The target is coenzyme PQQ biosynthesis protein PqqD from a Verrucomicrobiota bacterium.

Target sequence: MTSEAIPPEARPRLSRRARVQTDKVTGKPVLLYPEGVLLLNPTGHEIVKLCSGDATFEEIVTSLAGRYNLPAPKIAAEVSEYLERLRARNLLDLLPQPSDGGEDRRTA

Starting minibinder sequence: DEDEDEDAAWLRAFYRELSDRTLDRQIERFRRLIQLYAYRYRRRRRRGGLSSEYLEDLEEYLFYYTWLFNNLLRVRAERRRRRRQ

Co-folded model of the target and the binder:
Amino acid sequence: MTSEAIPPEARPRLSRRARVQTDKVTGKPVLLYPEGVLLLNPTGHEIVKLCSGDATFEEIVTSLAGRYNLPAPKIAAEVSEYLERLRARNLLDLLPQPSDGGEDRRTA
Amino acid sequence: DEDEDEDAAWLRAFYRELSDRTLDRQIERFRRLIQLYAYRYRRRRRRGGLSSEYLEDLEEYLFYYTWLFNNLLRVRAERRRRRRQ
Repeated sequence: MTSEAIPPEARPRLSRRARVQTDKVTGKPVLLYPEGVLLLNPTGHEIVKLCSGDATFEEIVTSLAGRYNLPAPKIAAEVSEYLERLRARNLLDLLPQPSDGGEDRRTA
Repeated sequence: DEDEDEDAAWLRAFYRELSDRTLDRQIERFRRLIQLYAYRYRRRRRRGGLSSEYLEDLEEYLFYYTWLFNNLLRVRAERRRRRRQ
């Protein structure tokens, strides 16, 4: 049963219609978008900072697991749940792995 | 500073793409949200003894919804000036 999780090679990217801003007075991060605002708790802020489209889901999980000194599968479950909540609000895209330049791989 | 920040300009670019009907609907939606958070803030502040973090969150939502509302109003004012109304 591996079909419910975000693929390890997917690259989460914050929607171009959303932007992280840190309040200069409170220091609290928020996610701004044209229809509203979402306050970010510390965990959510760390996750969103890694959603540039450059890192794969696997890389994000590895980075956070190392930071919190916790097993990667445990972190993966929590990160996956958070990212799906953002996707449900249209605040996140999951980019596929780009082609690796070997187009002949599809012939096998 | 007192100058326009880039986040406001970025949001107004999206708002400029909205139809008049959608723009007006969003203005009314944010007005109601501001009223809601202002009511919640005043009610909870009067109770005393509450966690400052909870009141701080209400205040932050109120601030940002007001800021978004004002940016929508700016776009509507720009349209009215362009139409020479």

Every binding outcome here is computed from structures that are themselves predicted, so nothing is measured.

## Variant 1

How would you label the binder changes Glu6 to Phe, Tyr65 to Glu and Leu68 to Val for predicted binding: gain, loss or neutral?

Prediction: A large loss. In the parent sequence, so far the starting design, Tyr65 and Leu68 cover target Gly36, Tyr65 also meets target Val37, and Glu6 grazes target Arg19. The variant cannot be placed reliably on the target, and the combined result singles out no one change.

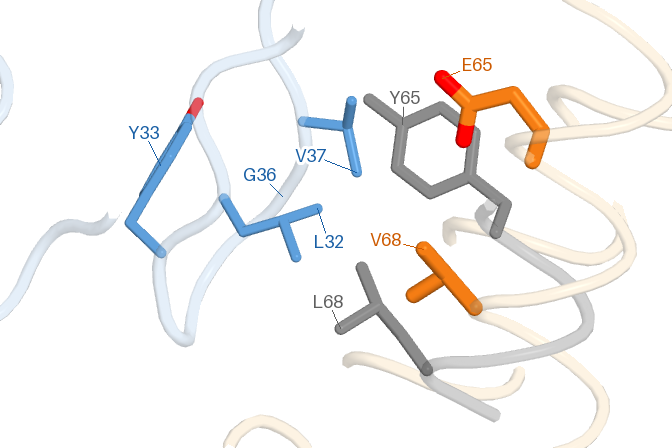
Binder changes Leu68 to Val and Tyr65 to Glu, with old side chains gray, new ones orange, and target Leu32, Tyr33, Gly36 and Val37 blue. Dashes in these pictures mark polar contacts in a single prediction; some don't hold up in repeat predictions, and the text doesn't count them.

## Variant 2

True or false: with Trp10 to Thr, Phe30 to Tyr and Tyr61 to Met, the binder is predicted to bind less tightly than the parent sequence?

Prediction: True, far less tightly. The original rings rest against the target: Trp10 on Arg19, Phe30 on Glu35, and Tyr61 on Val37 and Leu39. With all of them changed, no dependable complex emerges, and the blame cannot be divided.

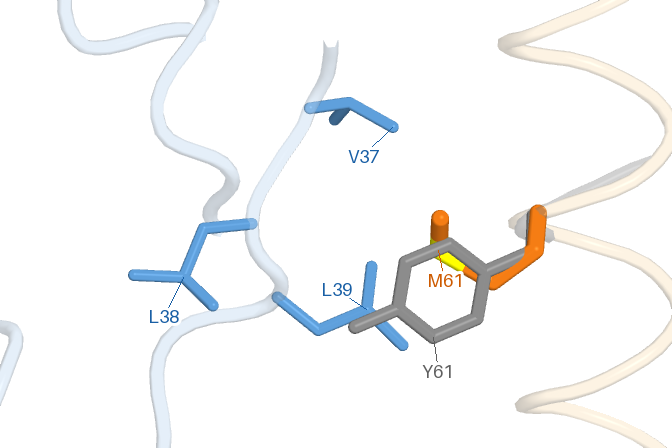
Binder Tyr61 to Met, overlaid on the parent sequence's pose, near target Val37, Leu38 and Leu39.

## Variant 3

Could you tell me whether Leu11 to Tyr improves this binder's predicted affinity?

Prediction: No, affinity drops. Leu11, in the binder's first helix, touches target Pro34. Tyrosine keeps that contact and reaches target Leu32, but binder Asp7 loses its hydrogen bond to target Gln21. The larger ring may nudge the helix out of place.

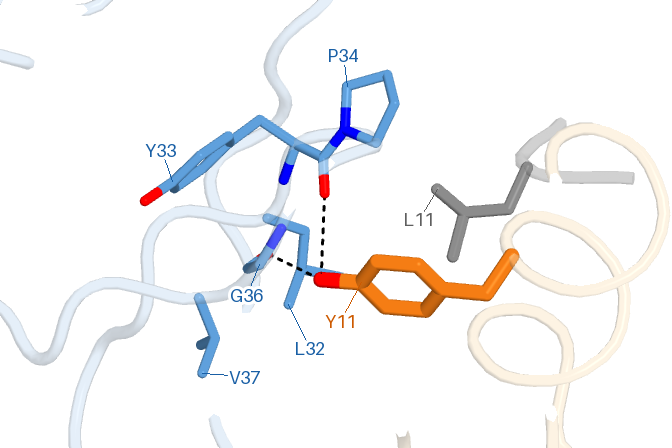
Binder Leu11 to Tyr, with target Leu32, Tyr33 and Pro34.

## Variant 4

Is binder Leu68 to Val, on its own, a gain, a loss or neutral for modelled binding?

Prediction: A large loss. Leu68, in the third helix, lies against target Gly36, whose lack of a side chain leaves the strand's backbone accessible. Valine only brushes target Val37, and binder Tyr61 and Tyr65 lose their contact with that residue. Leucine's reach and shape probably help seat the helix.

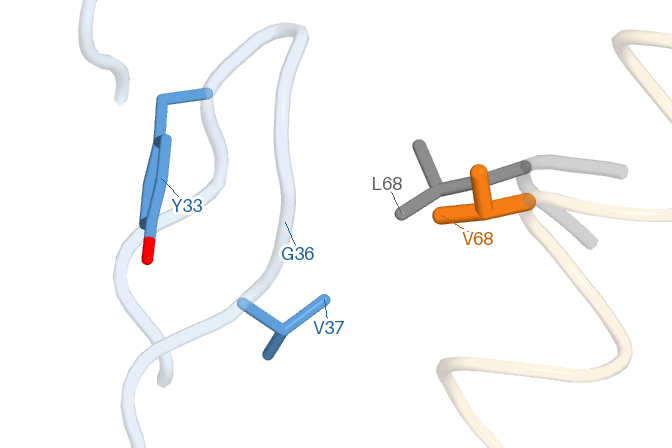
Binder Leu68 to Val beside target Tyr33, Gly36 and Val37.

## Variant 5

True or false: changing binder Tyr15 to Lys is expected to weaken binding relative to the parent sequence?

Prediction: True, and greatly. Tyr15 leans on the target's loop residue Pro34 and hydrogen bonds to its backbone. With lysine, the binder's placement becomes uncertain. A flexible, charged chain is presumably a poor substitute for a flat ring against proline.

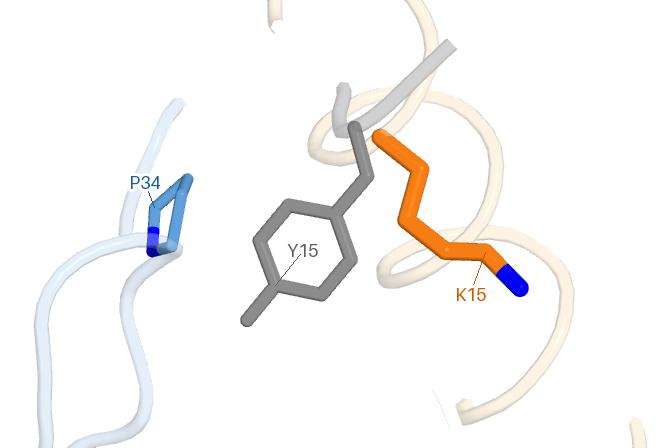
Binder Tyr15 to Lys, superimposed on the parent sequence's pose, beside target Pro34.

## Variant 6

Would you say that Trp10 to Gln, Tyr61 to Ser and Tyr65 to Trp together improve the binder's computed affinity?

Prediction: No, affinity drops steeply. The changes remove the tryptophan lying along target Arg19 and replace the tyrosines at 61 and 65 that meet target Val37. No trustworthy bound arrangement remains. Lost packing is a plausible cause, though the responsible position is unclear.

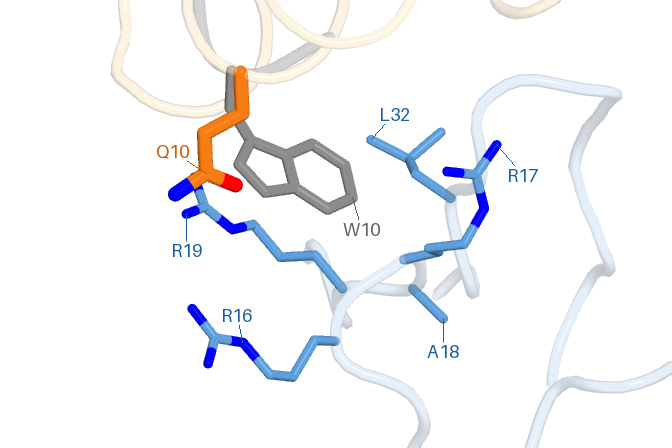
Binder Trp10 to Gln, overlaid on the parent sequence's pose, near target Arg16 through Arg19 and Leu32.

## Variant 7

Gain, loss or neutral: what does binder Gln26 to Asn do to predicted binding?

Prediction: Neutral. Gln26, in the second helix, only skims target Glu35, and the shorter asparagine makes no lasting contact. There seems to be little to lose here, and the parent sequence stays as it is.

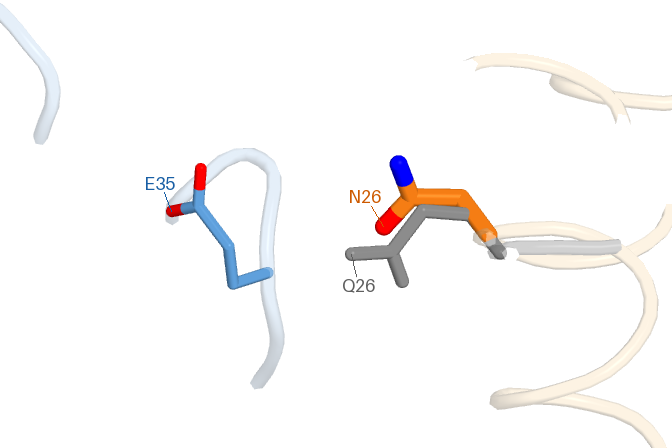
Binder Gln26 to Asn, with target Glu35.

## Variant 8

True or false: a binder with Phe30 to His, Glu56 to Leu and Phe63 to Trp is modelled to bind less tightly than the parent sequence?

Prediction: False; binding is roughly equal. Histidine preserves the ring's contact with target Glu35 and adds a hydrogen bond to its backbone, while binder Leu11 gains contact with target Leu32. Position 56 gives up a faint touch on target Lys28, and position 63 has no steady contact either way. Histidine appears tolerable in this company, but these changes are not kept.

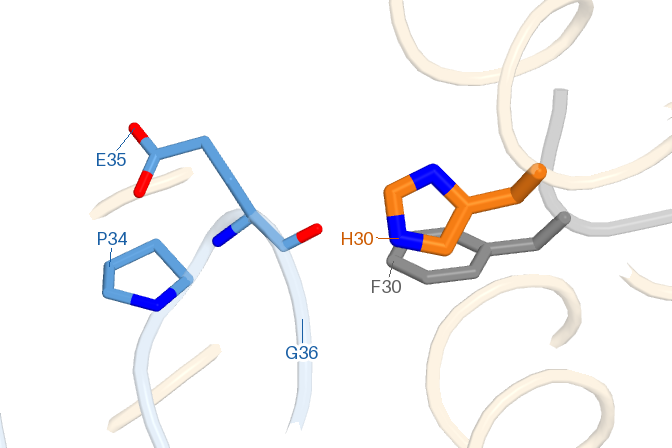
Binder Phe30 to His beside target Pro34, Glu35 and Gly36.

## Variant 9

Can you tell me whether Phe30 to Glu raises the binder's expected affinity?

Prediction: No, affinity falls sharply. Phe30 rests against target Glu35, whereas the glutamate variant has no convincing docked position. Losing the ring and bringing negative charges together could both contribute.

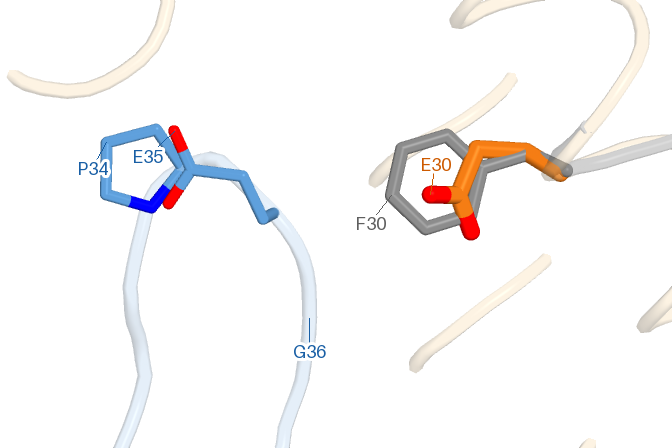
Binder Phe30 to Glu, placed on the parent sequence's pose, near target Pro34, Glu35 and Gly36.

## Variant 10

Which label fits the predicted effect of binder Phe14 to Thr on binding: gain, loss or neutral?

Prediction: Loss. Threonine still touches target Pro34, as phenylalanine does, but probably covers it less fully. Over in the third helix, binder Tyr61 also loses its hydrogen bond to the backbone of target Leu39.

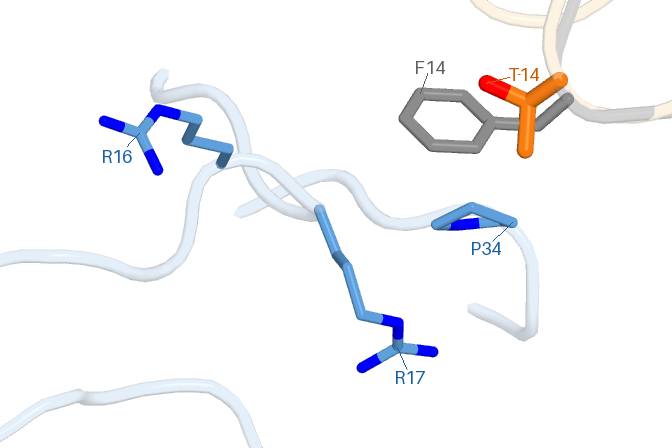
Binder Phe14 to Thr, with target Arg16, Arg17 and Pro34.

## Variant 11

True or false: binder Trp10 to Leu gives weaker computed binding than the parent sequence?

Prediction: True, much weaker. Tryptophan offers a broad aromatic face to target Arg19, a pairing that generally suits arginine. The leucine variant cannot be positioned with confidence, which suggests that hydrophobicity alone is not enough.

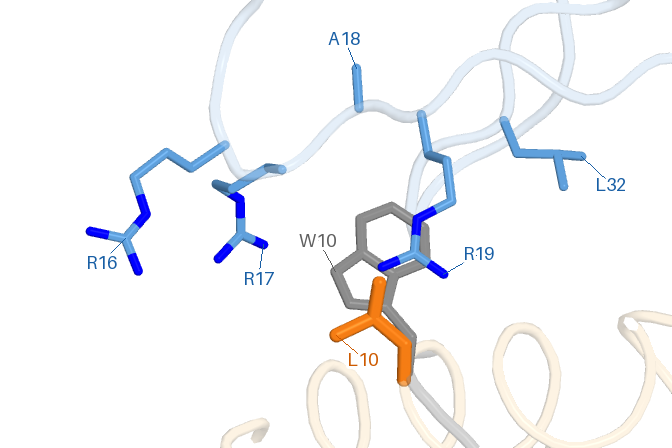
Binder Trp10 to Leu, overlaid on the parent sequence's pose, near target Arg16 through Arg19 and Leu32.

## Variant 12

Could you tell me whether Leu11 to Val improves this binder's predicted affinity?

Prediction: Yes, affinity improves. Valine keeps the contact with target Pro34. Binder Asp3 gains a salt bridge to target Lys24 and binder Leu68 reaches target Leu32, although hydrogen bonds from binder Tyr61 to target Leu39 and binder Tyr64 to target Asp23 disappear. Given the loss with tyrosine, a smaller residue may let the helices settle better. This variant becomes the parent sequence.

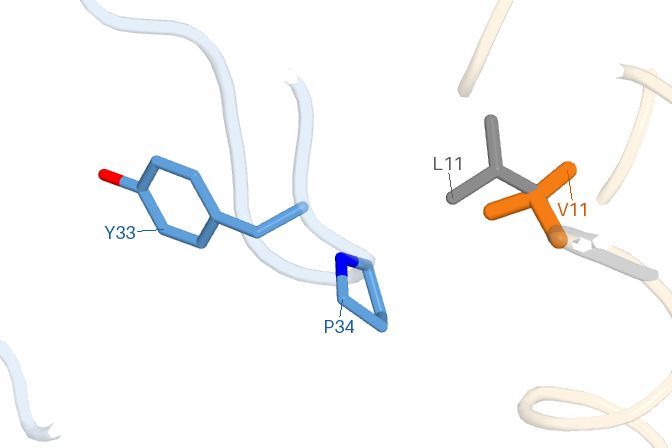
Binder Leu11 to Val beside target Tyr33 and Pro34.

## Variant 13

Would you call binder Leu68 to Ile a gain, a loss or neutral for modelled binding?

Prediction: A large loss. Both side chains touch target Leu32 and Gly36, so the contacts do not explain it. Isoleucine, like valine, branches next to the backbone, and that shape may fit poorly at this spot.

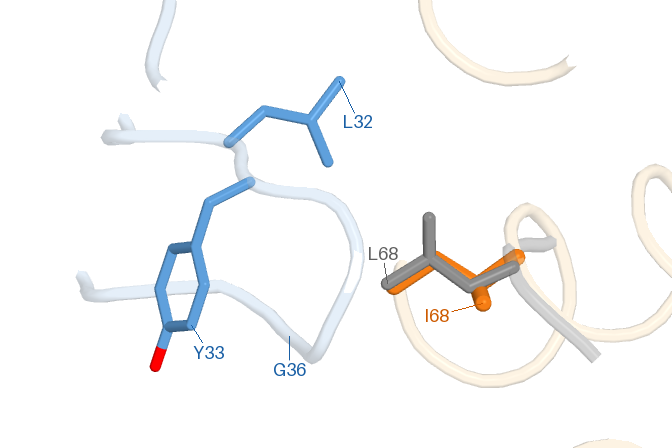
Binder Leu68 to Ile, with target Leu32, Tyr33 and Gly36.

## Variant 14

True or false: with Phe30 to Ser, the binder is expected to hold the target less tightly than the parent sequence does?

Prediction: True, by a wide margin. Phe30 now lies across target Glu35 and Gly36, and with serine no reliable binding arrangement appears. Serine is uncharged, so losing the ring seems costly even without repulsion.

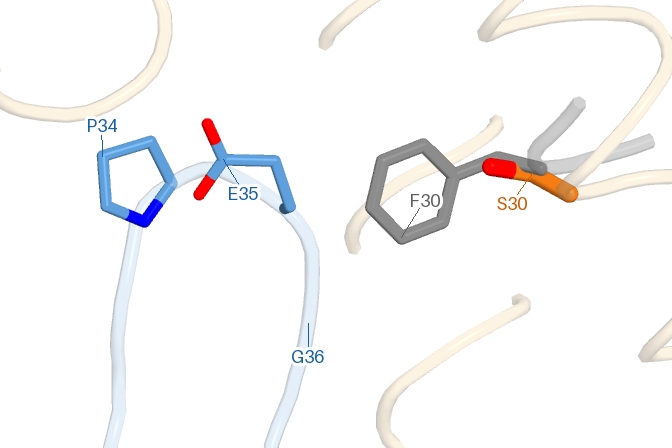
Binder Phe30 to Ser near target Pro34, Glu35 and Gly36.

## Variant 15

Do you think Trp10 to Tyr improves the binder's computed affinity?

Prediction: No, affinity drops greatly. In the parent sequence, Trp10 spans target Arg17, Ala18, Arg19 and Leu32. Tyrosine leaves the complex ill defined, perhaps because its smaller ring cannot cover that surface.

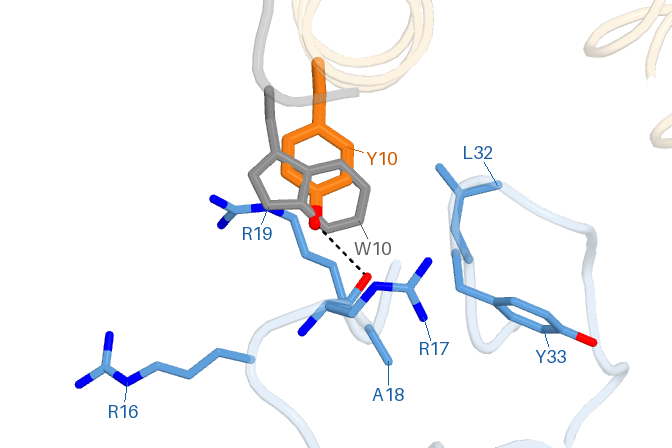
Binder Trp10 to Tyr, with target Arg16 through Arg19, Leu32 and Tyr33.

## Variant 16

Taken together, are binder Asp7 to Val, Phe30 to Val and Glu60 to Asn a gain, a loss or neutral for predicted binding?

Prediction: A large loss. Val7 trades a salt bridge with target Arg19 and a hydrogen bond to target Gln21 for simple contact with Arg19. Val30 loses touch with the target. Asn60 removes a negative charge near target Asp23 and keeps target Leu39, but lets go of target Lys28. Binder Leu68 also leaves target Leu32 and Gly36. Position 30 is a reasonable suspect, though this variant does not isolate it.

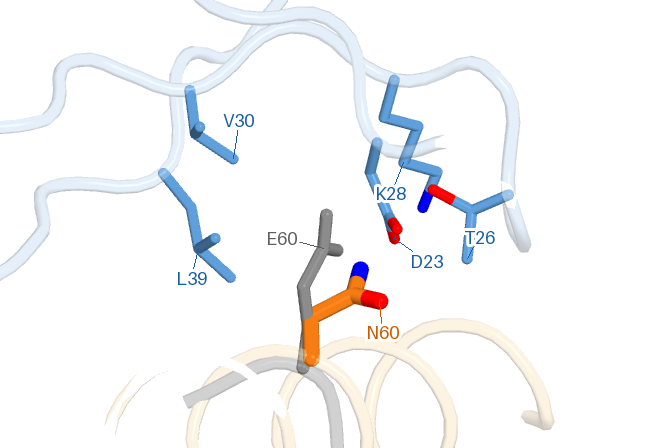
Binder Glu60 to Asn among target Asp23, Thr26, Lys28, Val30 and Leu39.

## Variant 17

True or false: binder Tyr64 to Phe makes modelled binding weaker than that of the parent sequence?

Prediction: True, far weaker. Tyr64 sits against target Val30 and Val37, and without its hydroxyl the binder finds no assured placement. The contacts leave this unexplained, since the starting design's hydrogen bond to target Asp23 is already absent in the parent sequence.

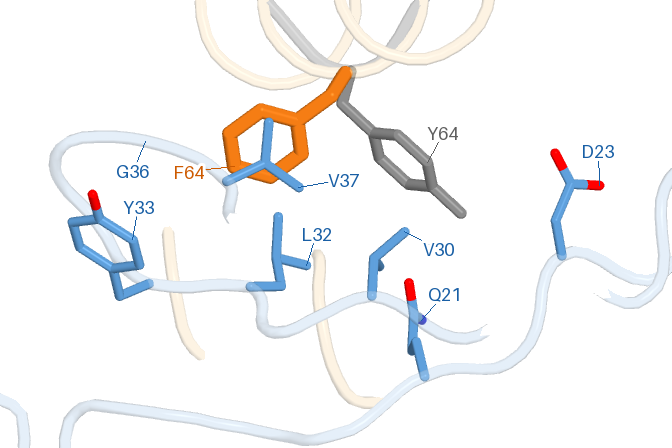
Binder Tyr64 to Phe, superimposed on the parent sequence's pose, near target Asp23, Val30, Leu32 and Val37.

## Variant 18

Can you tell me whether Leu18 to Tyr raises the binder's expected affinity?

Prediction: Yes, affinity rises. Leu18, in a binder loop, has no consistent contact with the target, whereas tyrosine hydrogen bonds to target Glu35. Its length and polar tip probably supply a new anchor. Binder Glu60 also shifts from target Lys28 to Asp23. Tyr18 joins Val11 in the parent sequence.

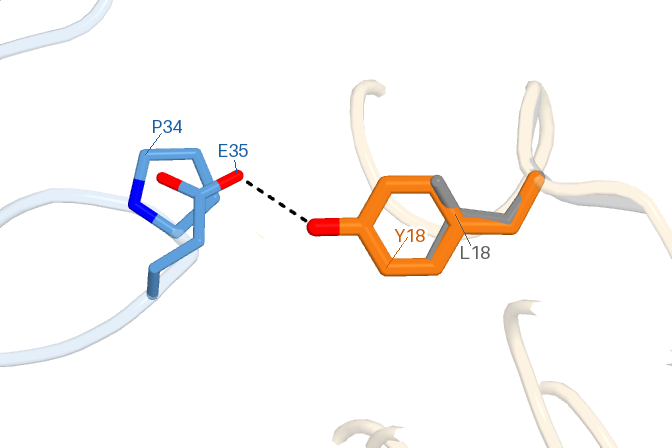
Binder Leu18 to Tyr beside target Pro34 and Glu35.

## Variant 19

How would you label binder Asp7 to Ala, Tyr61 to Leu and Tyr65 to Trp for predicted binding: gain, loss or neutral?

Prediction: Gain. Ala7 gives up aspartate's polar links to target Arg19 and Gln21 but rests against Arg19, which now forms a salt bridge with binder Glu6. Leu61 keeps target Leu39 and releases target Val37, which Trp65 only grazes. Binder Trp10 gains a hydrogen bond to the backbone of target Arg16, and binder Tyr64 reaches target Leu32, while binder Val11 leaves target Pro34. The benefit may come from this resettling, with no single change earning the credit. All three are kept.

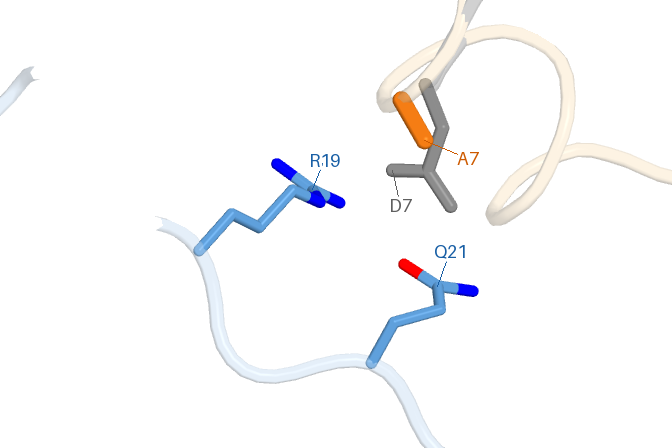
Binder Asp7 to Ala, with target Arg19 and Gln21.

## What the target wants

The best design carries Asp7 to Ala, Leu11 to Val, Leu18 to Tyr, Tyr61 to Leu and Tyr65 to Trp. It is predicted to bind far better than the start, with a confidently modelled interface.

Final sequence: DEDEDEAAAWVRAFYREYSDRTLDRQIERFRRLIQLYAYRYRRRRRRGGLSSEYLEDLEELLFYWTWLFNNLLRVRAERRRRRRQ

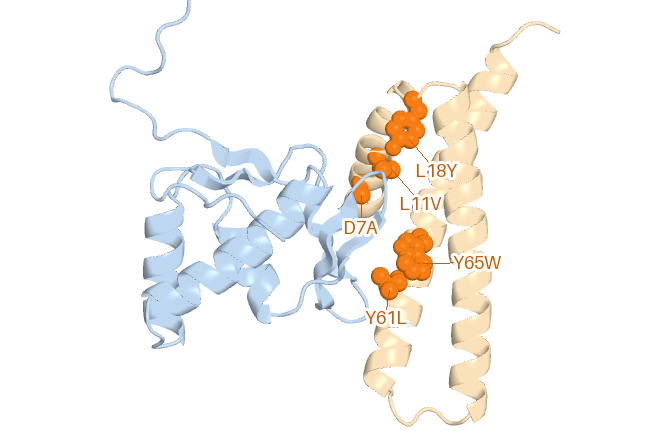
The whole final complex, with the target pale blue, the binder pale orange and side chains that differ from the start as orange spheres.

The predictions favor aromatic cover for the target's Arg17 to Arg19 stretch and its Pro34 and Glu35 loop. On the binder, that means tryptophan at 10, phenylalanine at 14 and 30, and hydrogen-bonding tyrosines at 15 and 18, with histidine at 30 tolerated in one combination. Against the target's strand residues Val30, Leu32, Gly36 and Val37, they favor binder Tyr64 and Leu68, where even close relatives fare badly.

They also favor a compact valine at binder position 11 and allow Ala7, Leu61 and Trp65 as a set, with binder Asp3 and Glu6 supplying negative charge to target Arg19. The binder changes they advise against are a smaller residue at 10 or 14, a bulky ring at 11, lysine at 15, removal of the ring at 30 or the hydroxyl at 64, and branching next to the backbone at 68.